# Reading a nanobody interface on dihydroneopterin aldolase

The starting design is a nanobody that lays all three of its binding loops against a largely helical face of 7,8-dihydroneopterin aldolase from Gammaproteobacteria. Every structure and every verdict on binding here comes from computation, with no experiment behind it.

Target sequence: MDCVFIEGLEVEAIIGVLDWERTVEQRLLVDLDLGWDNRRPATSGALEDALDYAAVAGVARDCLREGRFHLLETAAEELASVLNERFGVTYRRIVLRKPGAVPGTKSVGVTIVRGGEA

Starting nanobody: QVQLQESGGGLVQAGGSLRLSCAASGRTFLLLVMGWFRQAPGKEREFVTAIRWSLGGTNYADSVKGRFTISRDNAKNTAYLQMNSLKPEDTAVYYCAGSRAYDIDDIENYKYWGQGTQVTVSS

Predicted starting complex, target first:
């Protein structure tokens, strides 16, 4: 399946259920794989046929920065919905990571896949 | 920018029903929550109910539980407030509000507001 991807988008966001987490921004790393027929823009040469990955990154950043989520699972699910509504993408693989949140790990996080298998 | 427009307010006798609508337009894709607040004369604006747009969870103020129902039509970007068994103390200006934050409980998170619609419940 053809995709457009974002890898390693950094977002400072309120995330978590603990009292300190509700007032201190934490770094999130975001990976996105978004289904898109890349043959269309390759054939047409038209920018409007391509998925605008800069706009995708901006929307994802705004969603996570403003959402003030408690759980990564909820944040990922809401981001999946926002991307579908704004860009019309059906297949979405989203990875949210909290680097260094658990001592001795590189990161911890969640992965969701939505719109798989036509 | 998001614009919210209420409709459906009016005068009704106690025990009656009204249905309010709130249509959202503009850049609605980041709205996570739509809700209803109300303000009676001389009082502060108070929470009535809210619904999470994608995931569907609802919350109700205790004073309206069992009498009011919030629902949504995502295709029309519209939220509805069905108000049954209305009481004179429900008299207020009702405001539709929208938020890009997941938490329903904090009025300061609601950045988008309609102009309000008057509901008057006569005894």
């Amino acid at each position: 399946m053809d995709c457009v991807f974002i890898e390693g988008l950094e977002v400072e966001a309120i995330i978590g259920v603990l009292d300190w987490e509700r007032t201190v921004e934490q770094r999130l790393l975001v990976d996105l794989d978004l289904g898109w027929d890349n043959r269309r823009p390759a054939t047409s040469g038209a920018l409007e046929d391509a998925l605008d990955y800069a706009a995708v990154a901006g929307v994802a950043r705004d969603c996570l920065r403003e959402g003030r989520f408690h759980l990564l699972e909820t944040a990922a699910e809401e981001l999946a919905s926002v991307l579908n509504e704004r860009f019309g993408v059906t297949y979405r693989r989203i990875v949210l990571r909290k680097p260094g949140a658990v001592p001795g790990t590189k990161s911890v996080g969640v992965t969701i896949v939505r719109g798989g298998e036509a | 920018q998001v614009q919210l427009q209420e409709s459906g307010g009016g005068l009704v006798q106690a025990g009656g029903s009204l249905r309010l609508s709130c249509a959202a337009s503009g850049r609605t894709f980041l709205l996570l929550v739509m809700g209803w607040f109300r303000q009676a004369p001389g009082k502060e604006r108070e929470f009535v109910t809210a619904i999470r747009w994608s995931l569907g969870g609802t919350n109700y103020a205790d004073s309206v539980k069992g009498r009011f129902t919030i629902s949504r039509d995502n295709a029309k970007n519209t939220a509805y407030l069905q108000m049954n068994s209305l009481k004179p103390e429900d008299t207020a200006v009702y405001y539709c509000a929208g938020s890009r934050a997941y938490d329903i409980d904090d009025i300061e998170n609601y950045k988008y507001w309609g102009q309000g619609t008057q509901v008057t419940v006569s005894s």

Residues are numbered sequentially along each chain, not by an antibody scheme. The nanobody's CDR1 supplies hydrophobic contacts through Phe29, Leu30 and Leu32, while CDR2 meets the target helix bearing Glu78 and Ser81. CDR3 reaches the target loop around Phe69 and forms salt bridges to the target's Arg22 and Glu66.

Each mutant carries one swap in the nanobody and is compared with the reference, the best design up to that point. At first, that is the starting design.

## CDR2 and CDR1 along the helices

The nanobody's Leu55, in CDR2, packs against the target's Glu78. What happens with valine in place of Leu55? Predicted binding is much weaker, and the mutant has no reliable docked position. Valine is shorter and branches next to the backbone, so it may not reach the carbon stem of the glutamate.

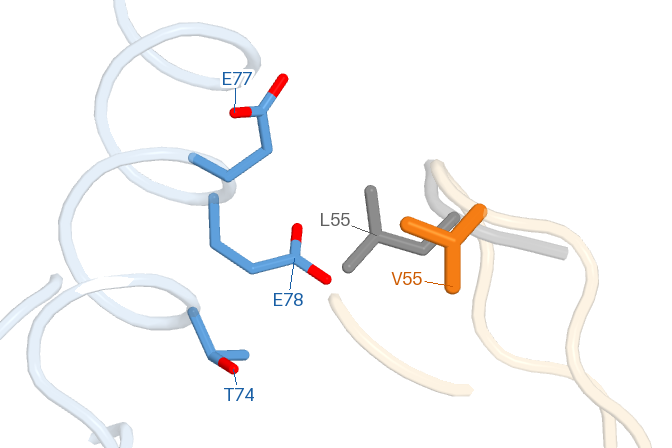
Valine in place of Leu55 near the target's Thr74, Glu77 and Glu78, with the old side chain gray, the new one orange and target residues blue. In every panel, a dashed line is a polar contact in that particular model; the discussion ignores those that don't recur across predictions.

How does that contact with Glu78 fare with phenylalanine in place of Leu55? Computed binding goes down sharply, again without a trustworthy pose. Both side chains are hydrophobic, which suggests that shape matters too: a flat ring may not fit where leucine does.

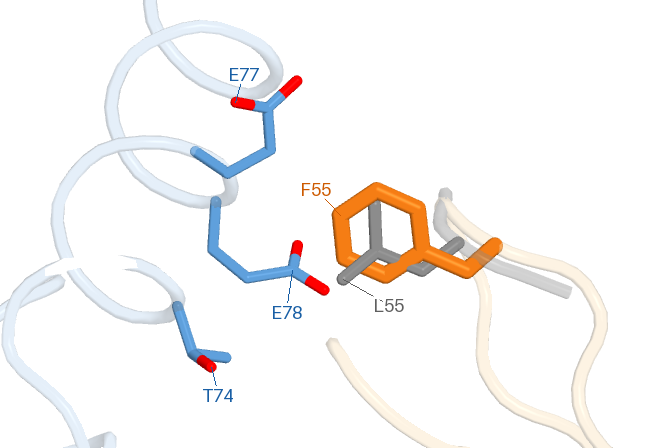
Phenylalanine in place of Leu55, beside the target's Thr74, Glu77 and Glu78.

In CDR1, Phe29 lies against the target's Val59, Glu85 and Arg86. What does threonine in place of Phe29 do? This mutant is predicted to bind worse. Threonine only grazes Val82, Glu85 and Arg86 and loses Val59, probably because it is too small to span the two target helices.

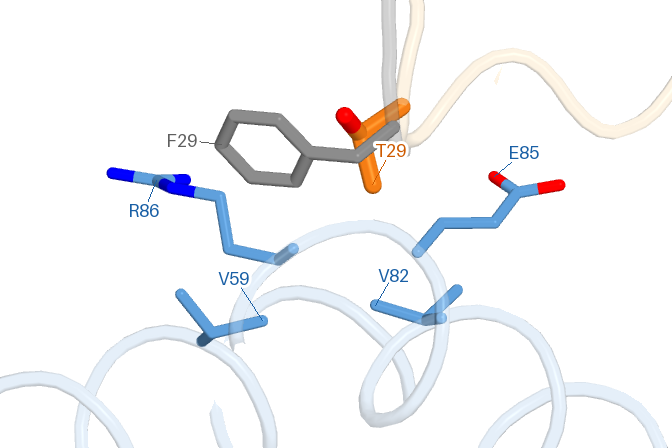
Threonine in place of Phe29, with the target's Val59, Val82, Glu85 and Arg86.

## Around the target's Phe69 loop

Tyr102 in CDR3 makes a backbone-to-backbone hydrogen bond with the target's Gly67 and rests on Phe69, Thr74 and Glu78. What about phenylalanine in place of Tyr102? The swap is expected to hurt badly, and no dependable complex emerges. Only a hydroxyl is removed, and the backbone bond does not use it, so the site may need the extra reach or polarity at the ring's edge.

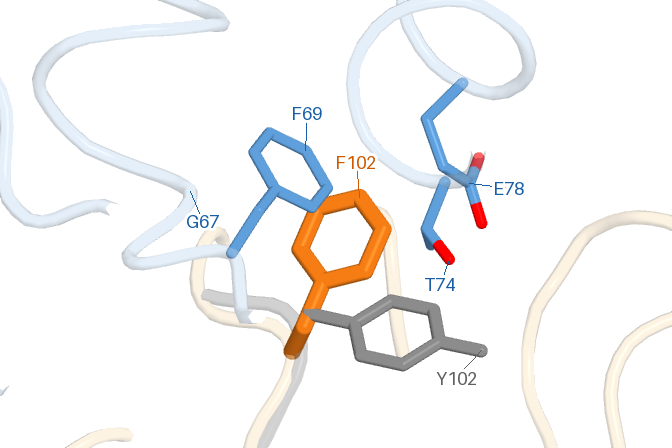
Phenylalanine in place of Tyr102, among the target's Gly67, Phe69, Thr74 and Glu78.

Leu32 in CDR1 also packs on the target's Phe69 and Glu78. How does the site take arginine in place of Leu32? Predicted binding is far weaker, with the docking left uncertain. Arginine could in principle pair with the glutamate, but a long, charged side chain probably fits poorly against Phe69.

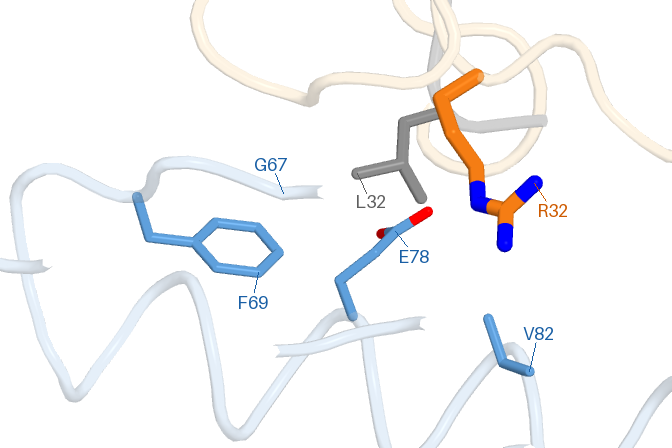
Arginine in place of Leu32, near the target's Gly67, Phe69, Glu78 and Val82.

Asn109 in CDR3 just brushes the target's Arg68. What comes of isoleucine in place of Asn109? Computed binding goes down. Isoleucine finds no lasting contact, although the nanobody's Tyr102 gains a hydrogen bond to Glu78 and its Asp103 a salt bridge to Arg68. These contacts do not explain the decline.

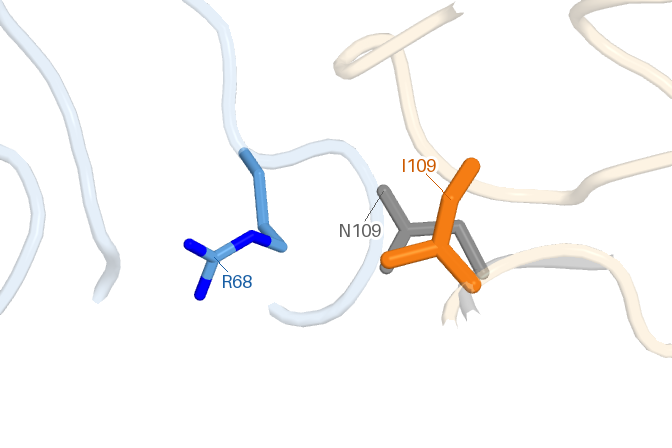
Isoleucine in place of Asn109, with the target's Arg68.

## The surface from Glu78 to His70 and Arg86

Back in CDR2, where leucine leans on the target's Glu78, what follows from serine in place of Leu55? The mutant is predicted to bind far worse and cannot be placed with confidence. A small polar side chain presumably gives up most of leucine's packing.

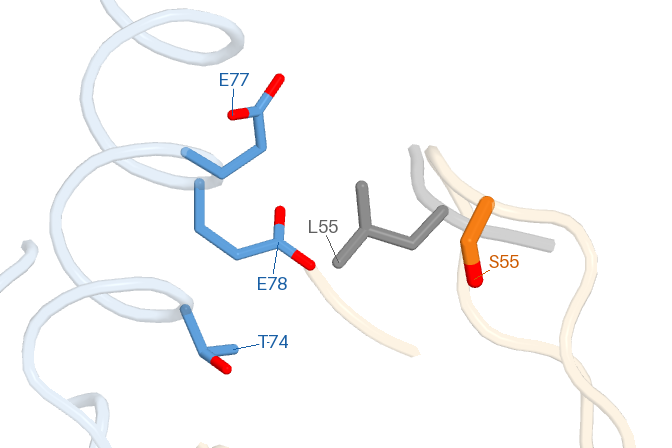
Serine in place of Leu55, next to the target's Thr74, Glu77 and Glu78.

What becomes of the packing on the target's Phe69 and Glu78 with isoleucine in place of Leu32? Predicted binding is much weaker, and the pose is unreliable. The two residues are isomers, so the likely difficulty is isoleucine's branch beside the backbone.

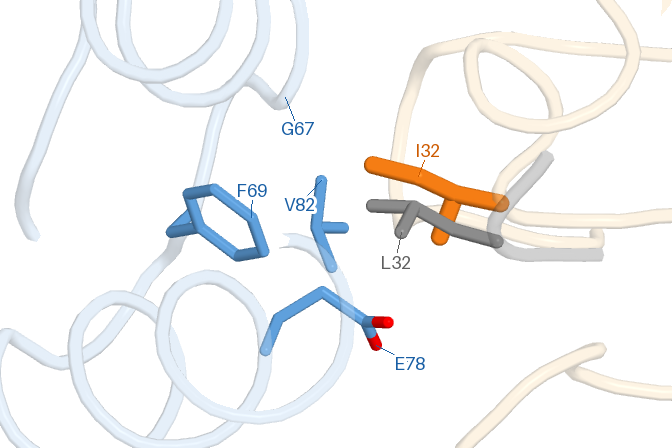
Isoleucine in place of Leu32, near the target's Gly67, Phe69, Glu78 and Val82.

Asp103 in CDR3 forms a salt bridge with the target's Arg22 and a hydrogen bond with His70. What is the effect of glycine in place of Asp103? Computed binding drops steeply, leaving no convincing arrangement of the two proteins. Glycine has no side chain for either interaction, and it may also loosen the loop.

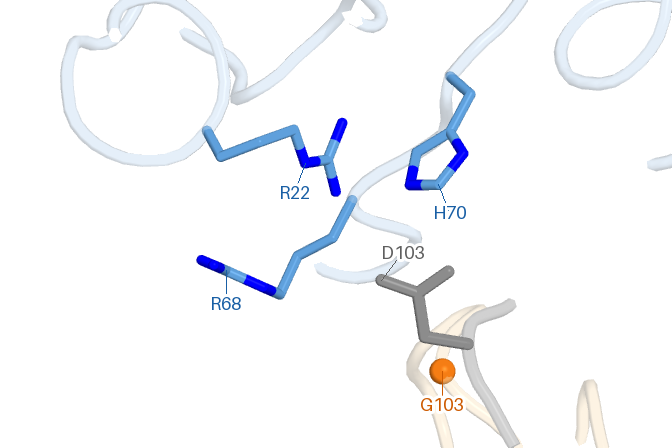
Glycine in place of Asp103, with the target's Arg22, Arg68 and His70.

The nanobody's Phe29 covers the target's Val59, Glu85 and Arg86. How does isoleucine in place of Phe29 compare? It is expected to hurt a great deal. Only the packing on Arg86 remains, so this patch seems to need the breadth of a ring. The contacts leave open why isoleucine fares worse than threonine.

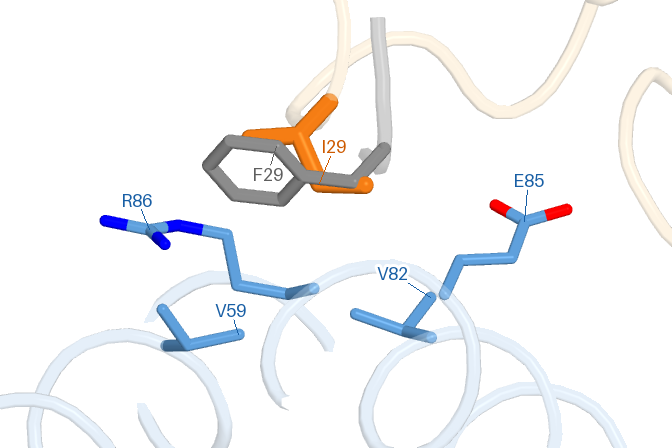
Isoleucine in place of Phe29, beside the target's Val59, Val82, Glu85 and Arg86.

Ser54 in CDR2 hydrogen-bonds to the target's Ser81. What happens with glutamate in place of Ser54? Predicted binding is far weaker, and no credible pose is found. The target's Glu78 and Glu85 flank this spot, so repulsion between like charges is a plausible cause.

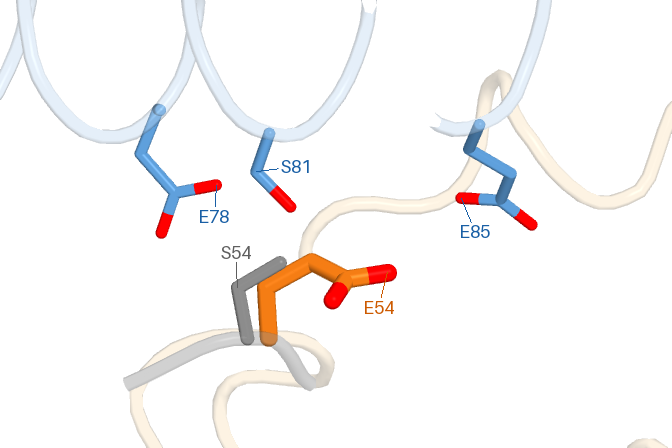
Glutamate in place of Ser54, near the target's Glu78, Ser81 and Glu85.

## Side chains that face Phe69

The nanobody's Tyr102 bonds to the backbone of the target's Gly67 and packs on Phe69, Thr74 and Glu78. What does tryptophan in place of Tyr102 bring? Predicted binding is stronger, and this mutant becomes the reference. The backbone bond and all three packing partners are unchanged, so the contacts alone do not explain the gain. The larger ring may cover the same surface more fully, and like tyrosine, but unlike phenylalanine, it carries a polar group.

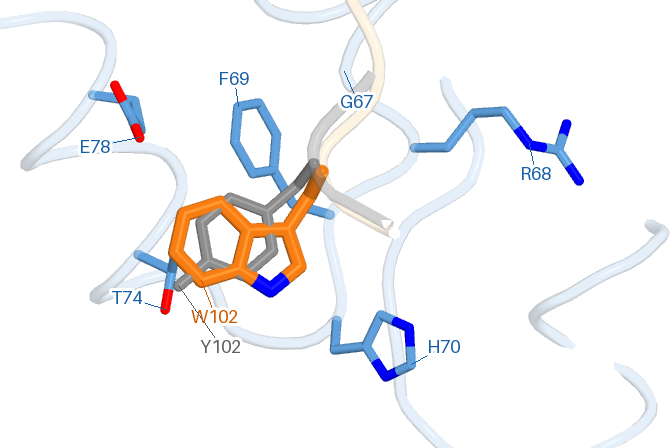
Tryptophan in place of Tyr102, with the target's Gly67, Phe69, His70, Thr74 and Glu78.

With Trp102 present, Leu32 still packs on the target's Phe69 and Glu78. How does isoleucine in place of Leu32 do in this setting? The mutant is predicted to bind worse. Isoleucine keeps both partners, but the nanobody's Leu30 loses its contact with the target's Cys63. The altered branching may nudge CDR1 out of position.

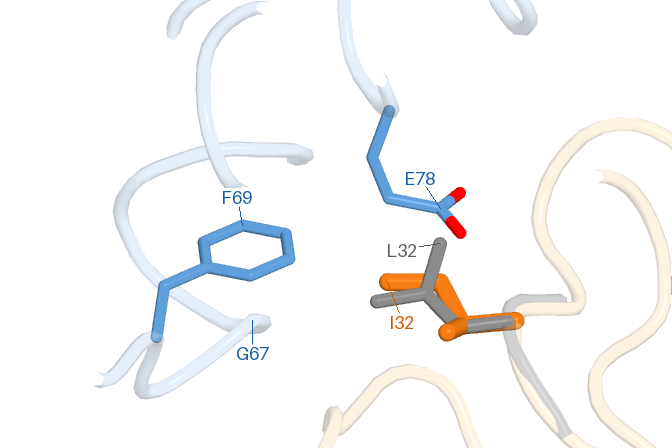
Isoleucine in place of Leu32, beside the target's Gly67, Phe69 and Glu78.

## CDR2 beside Ser81

In the current reference, the nanobody's Ser54 only skims the target's Glu78 and Ser81. What about histidine in place of Ser54? Computed binding goes up, and the mutant, now carrying His54 and Trp102, takes over as the reference. Histidine packs on the target's Ser81, Val82 and Glu85 and hydrogen-bonds to Glu85. It appears to fill space that serine leaves empty while offering a donor to an acidic neighbor.

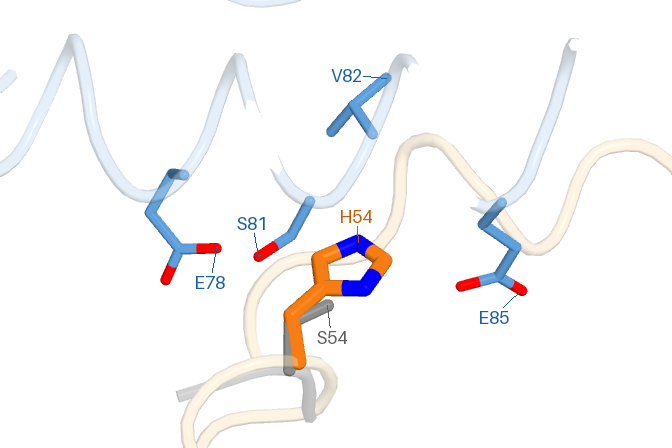
Histidine in place of Ser54, with the target's Glu78, Ser81, Val82 and Glu85.

Given that packing on Ser81, Val82 and Glu85, and the hydrogen bond to Glu85, what follows from tryptophan in place of His54? Predicted binding is much weaker. The nanobody shifts on the target, and tryptophan holds no consistent contact. The double ring is probably too bulky for a site that accommodates histidine.

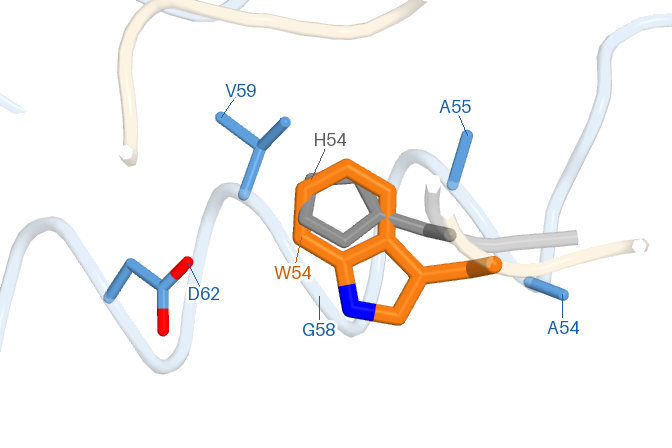
Tryptophan in place of the nanobody's His54, with the target's Ala54, Ala55, Gly58, Val59 and Asp62.

## Contacts near Gly67 and Glu78

Leu32 continues to rest on the target's Phe69 and Glu78. With both His54 and Trp102 present, what does isoleucine in place of Leu32 do? The swap is again expected to hurt. Isoleucine retains both contacts and His54 gains a hydrogen bond to Glu78, but the nanobody's Leu30 leaves Asp62 and Cys63, and its Arg100 loses the salt bridge to Glu66. The cost seems to fall on neighboring contacts, even though the swapped residue looks well placed.

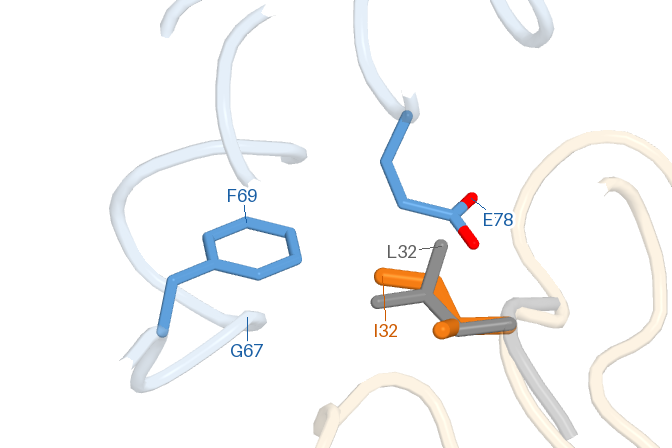
Isoleucine in place of Leu32, shown with the target's Gly67, Phe69 and Glu78.

Ala101 in CDR3 lightly touches the target's Glu66 and Gly67. How does the loop respond to proline in place of Ala101? Computed binding falls a long way, and proline makes no stable contact with the target. Its rigid backbone may distort the stretch that positions the nanobody's Arg100 and Trp102.

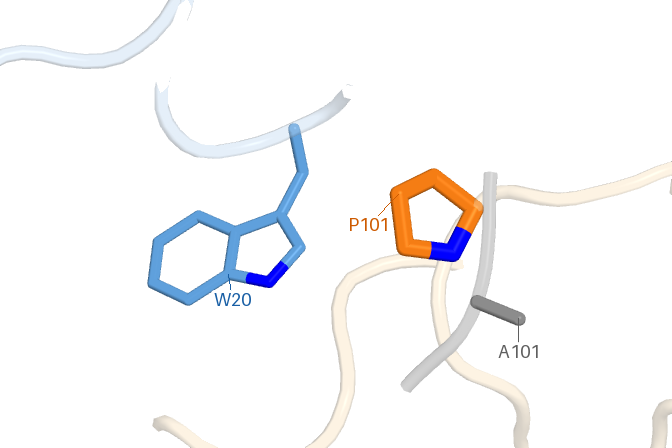
Proline in place of Ala101, with the target's Trp20.

The nanobody's Leu55 now packs on both Glu77 and Glu78 of the target. What happens with lysine in place of Leu55? This mutant is predicted to bind far worse, and its placement is uncertain. Despite the opposite charges, the result fits the other swaps here: the site seems to reward leucine's particular shape against the glutamate stems.

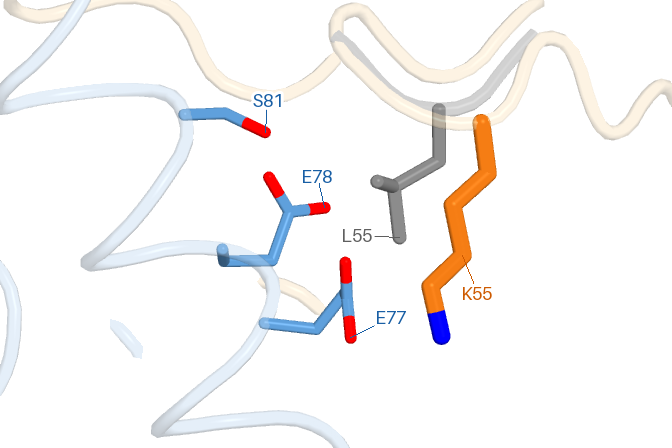
Lysine in place of Leu55, near the target's Glu77, Glu78 and Ser81.

## The whole interface

The best design carries two swaps, tryptophan in place of Tyr102 and histidine in place of Ser54. It is predicted to bind far better than the starting design, and its interface is modelled with confidence.

Best nanobody: QVQLQESGGGLVQAGGSLRLSCAASGRTFLLLVMGWFRQAPGKEREFVTAIRWHLGGTNYADSVKGRFTISRDNAKNTAYLQMNSLKPEDTAVYYCAGSRAWDIDDIENYKYWGQGTQVTVSS

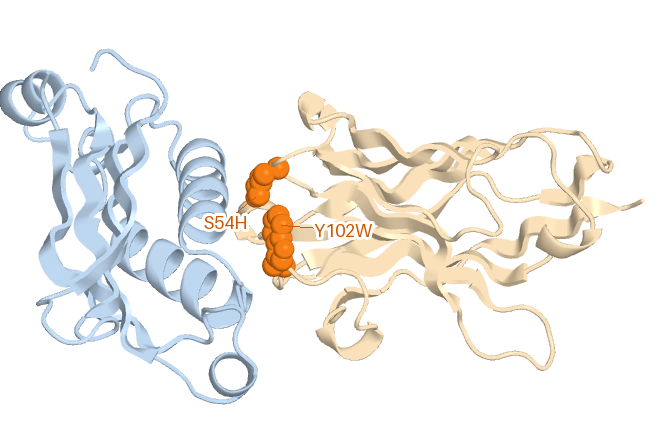
The whole complex, with the target pale blue, the nanobody pale orange, and His54 and Trp102 as orange spheres.

The predictions favor closely fitted side chains on this target. At binder position 102, they prefer a large aromatic with a polar group, with tryptophan the best tried, lying on the target's Phe69, Thr74 and Glu78 while its backbone bonds to Gly67. They favor phenylalanine at 29 across Val59, Glu85 and Arg86, and leucine at both 32 and 55 on either side of the contact with Glu78. Position 54 does best with histidine, a medium-sized ring able to hydrogen-bond to Glu85.

Charge pairs complete the modelled interface. The nanobody's Asp103 meets the target's Arg22 and also bonds to His70. Its Arg27, Arg100 and framework Arg72 pair with the target's Asp62, Glu66 and Glu85, respectively, while its Leu30 packs on Asp62 and Cys63. Those arginines and Leu30 are never swapped, so their individual worth is untested.

The predictions argue against smaller side chains at 29, phenylalanine at 102, glutamate or tryptophan at 54, proline at 101, glycine at 103 and isoleucine at 109. They also disfavor every replacement tried for Leu32 and Leu55, including close hydrophobic relatives and positive charges that might seem a natural match for this acidic surface.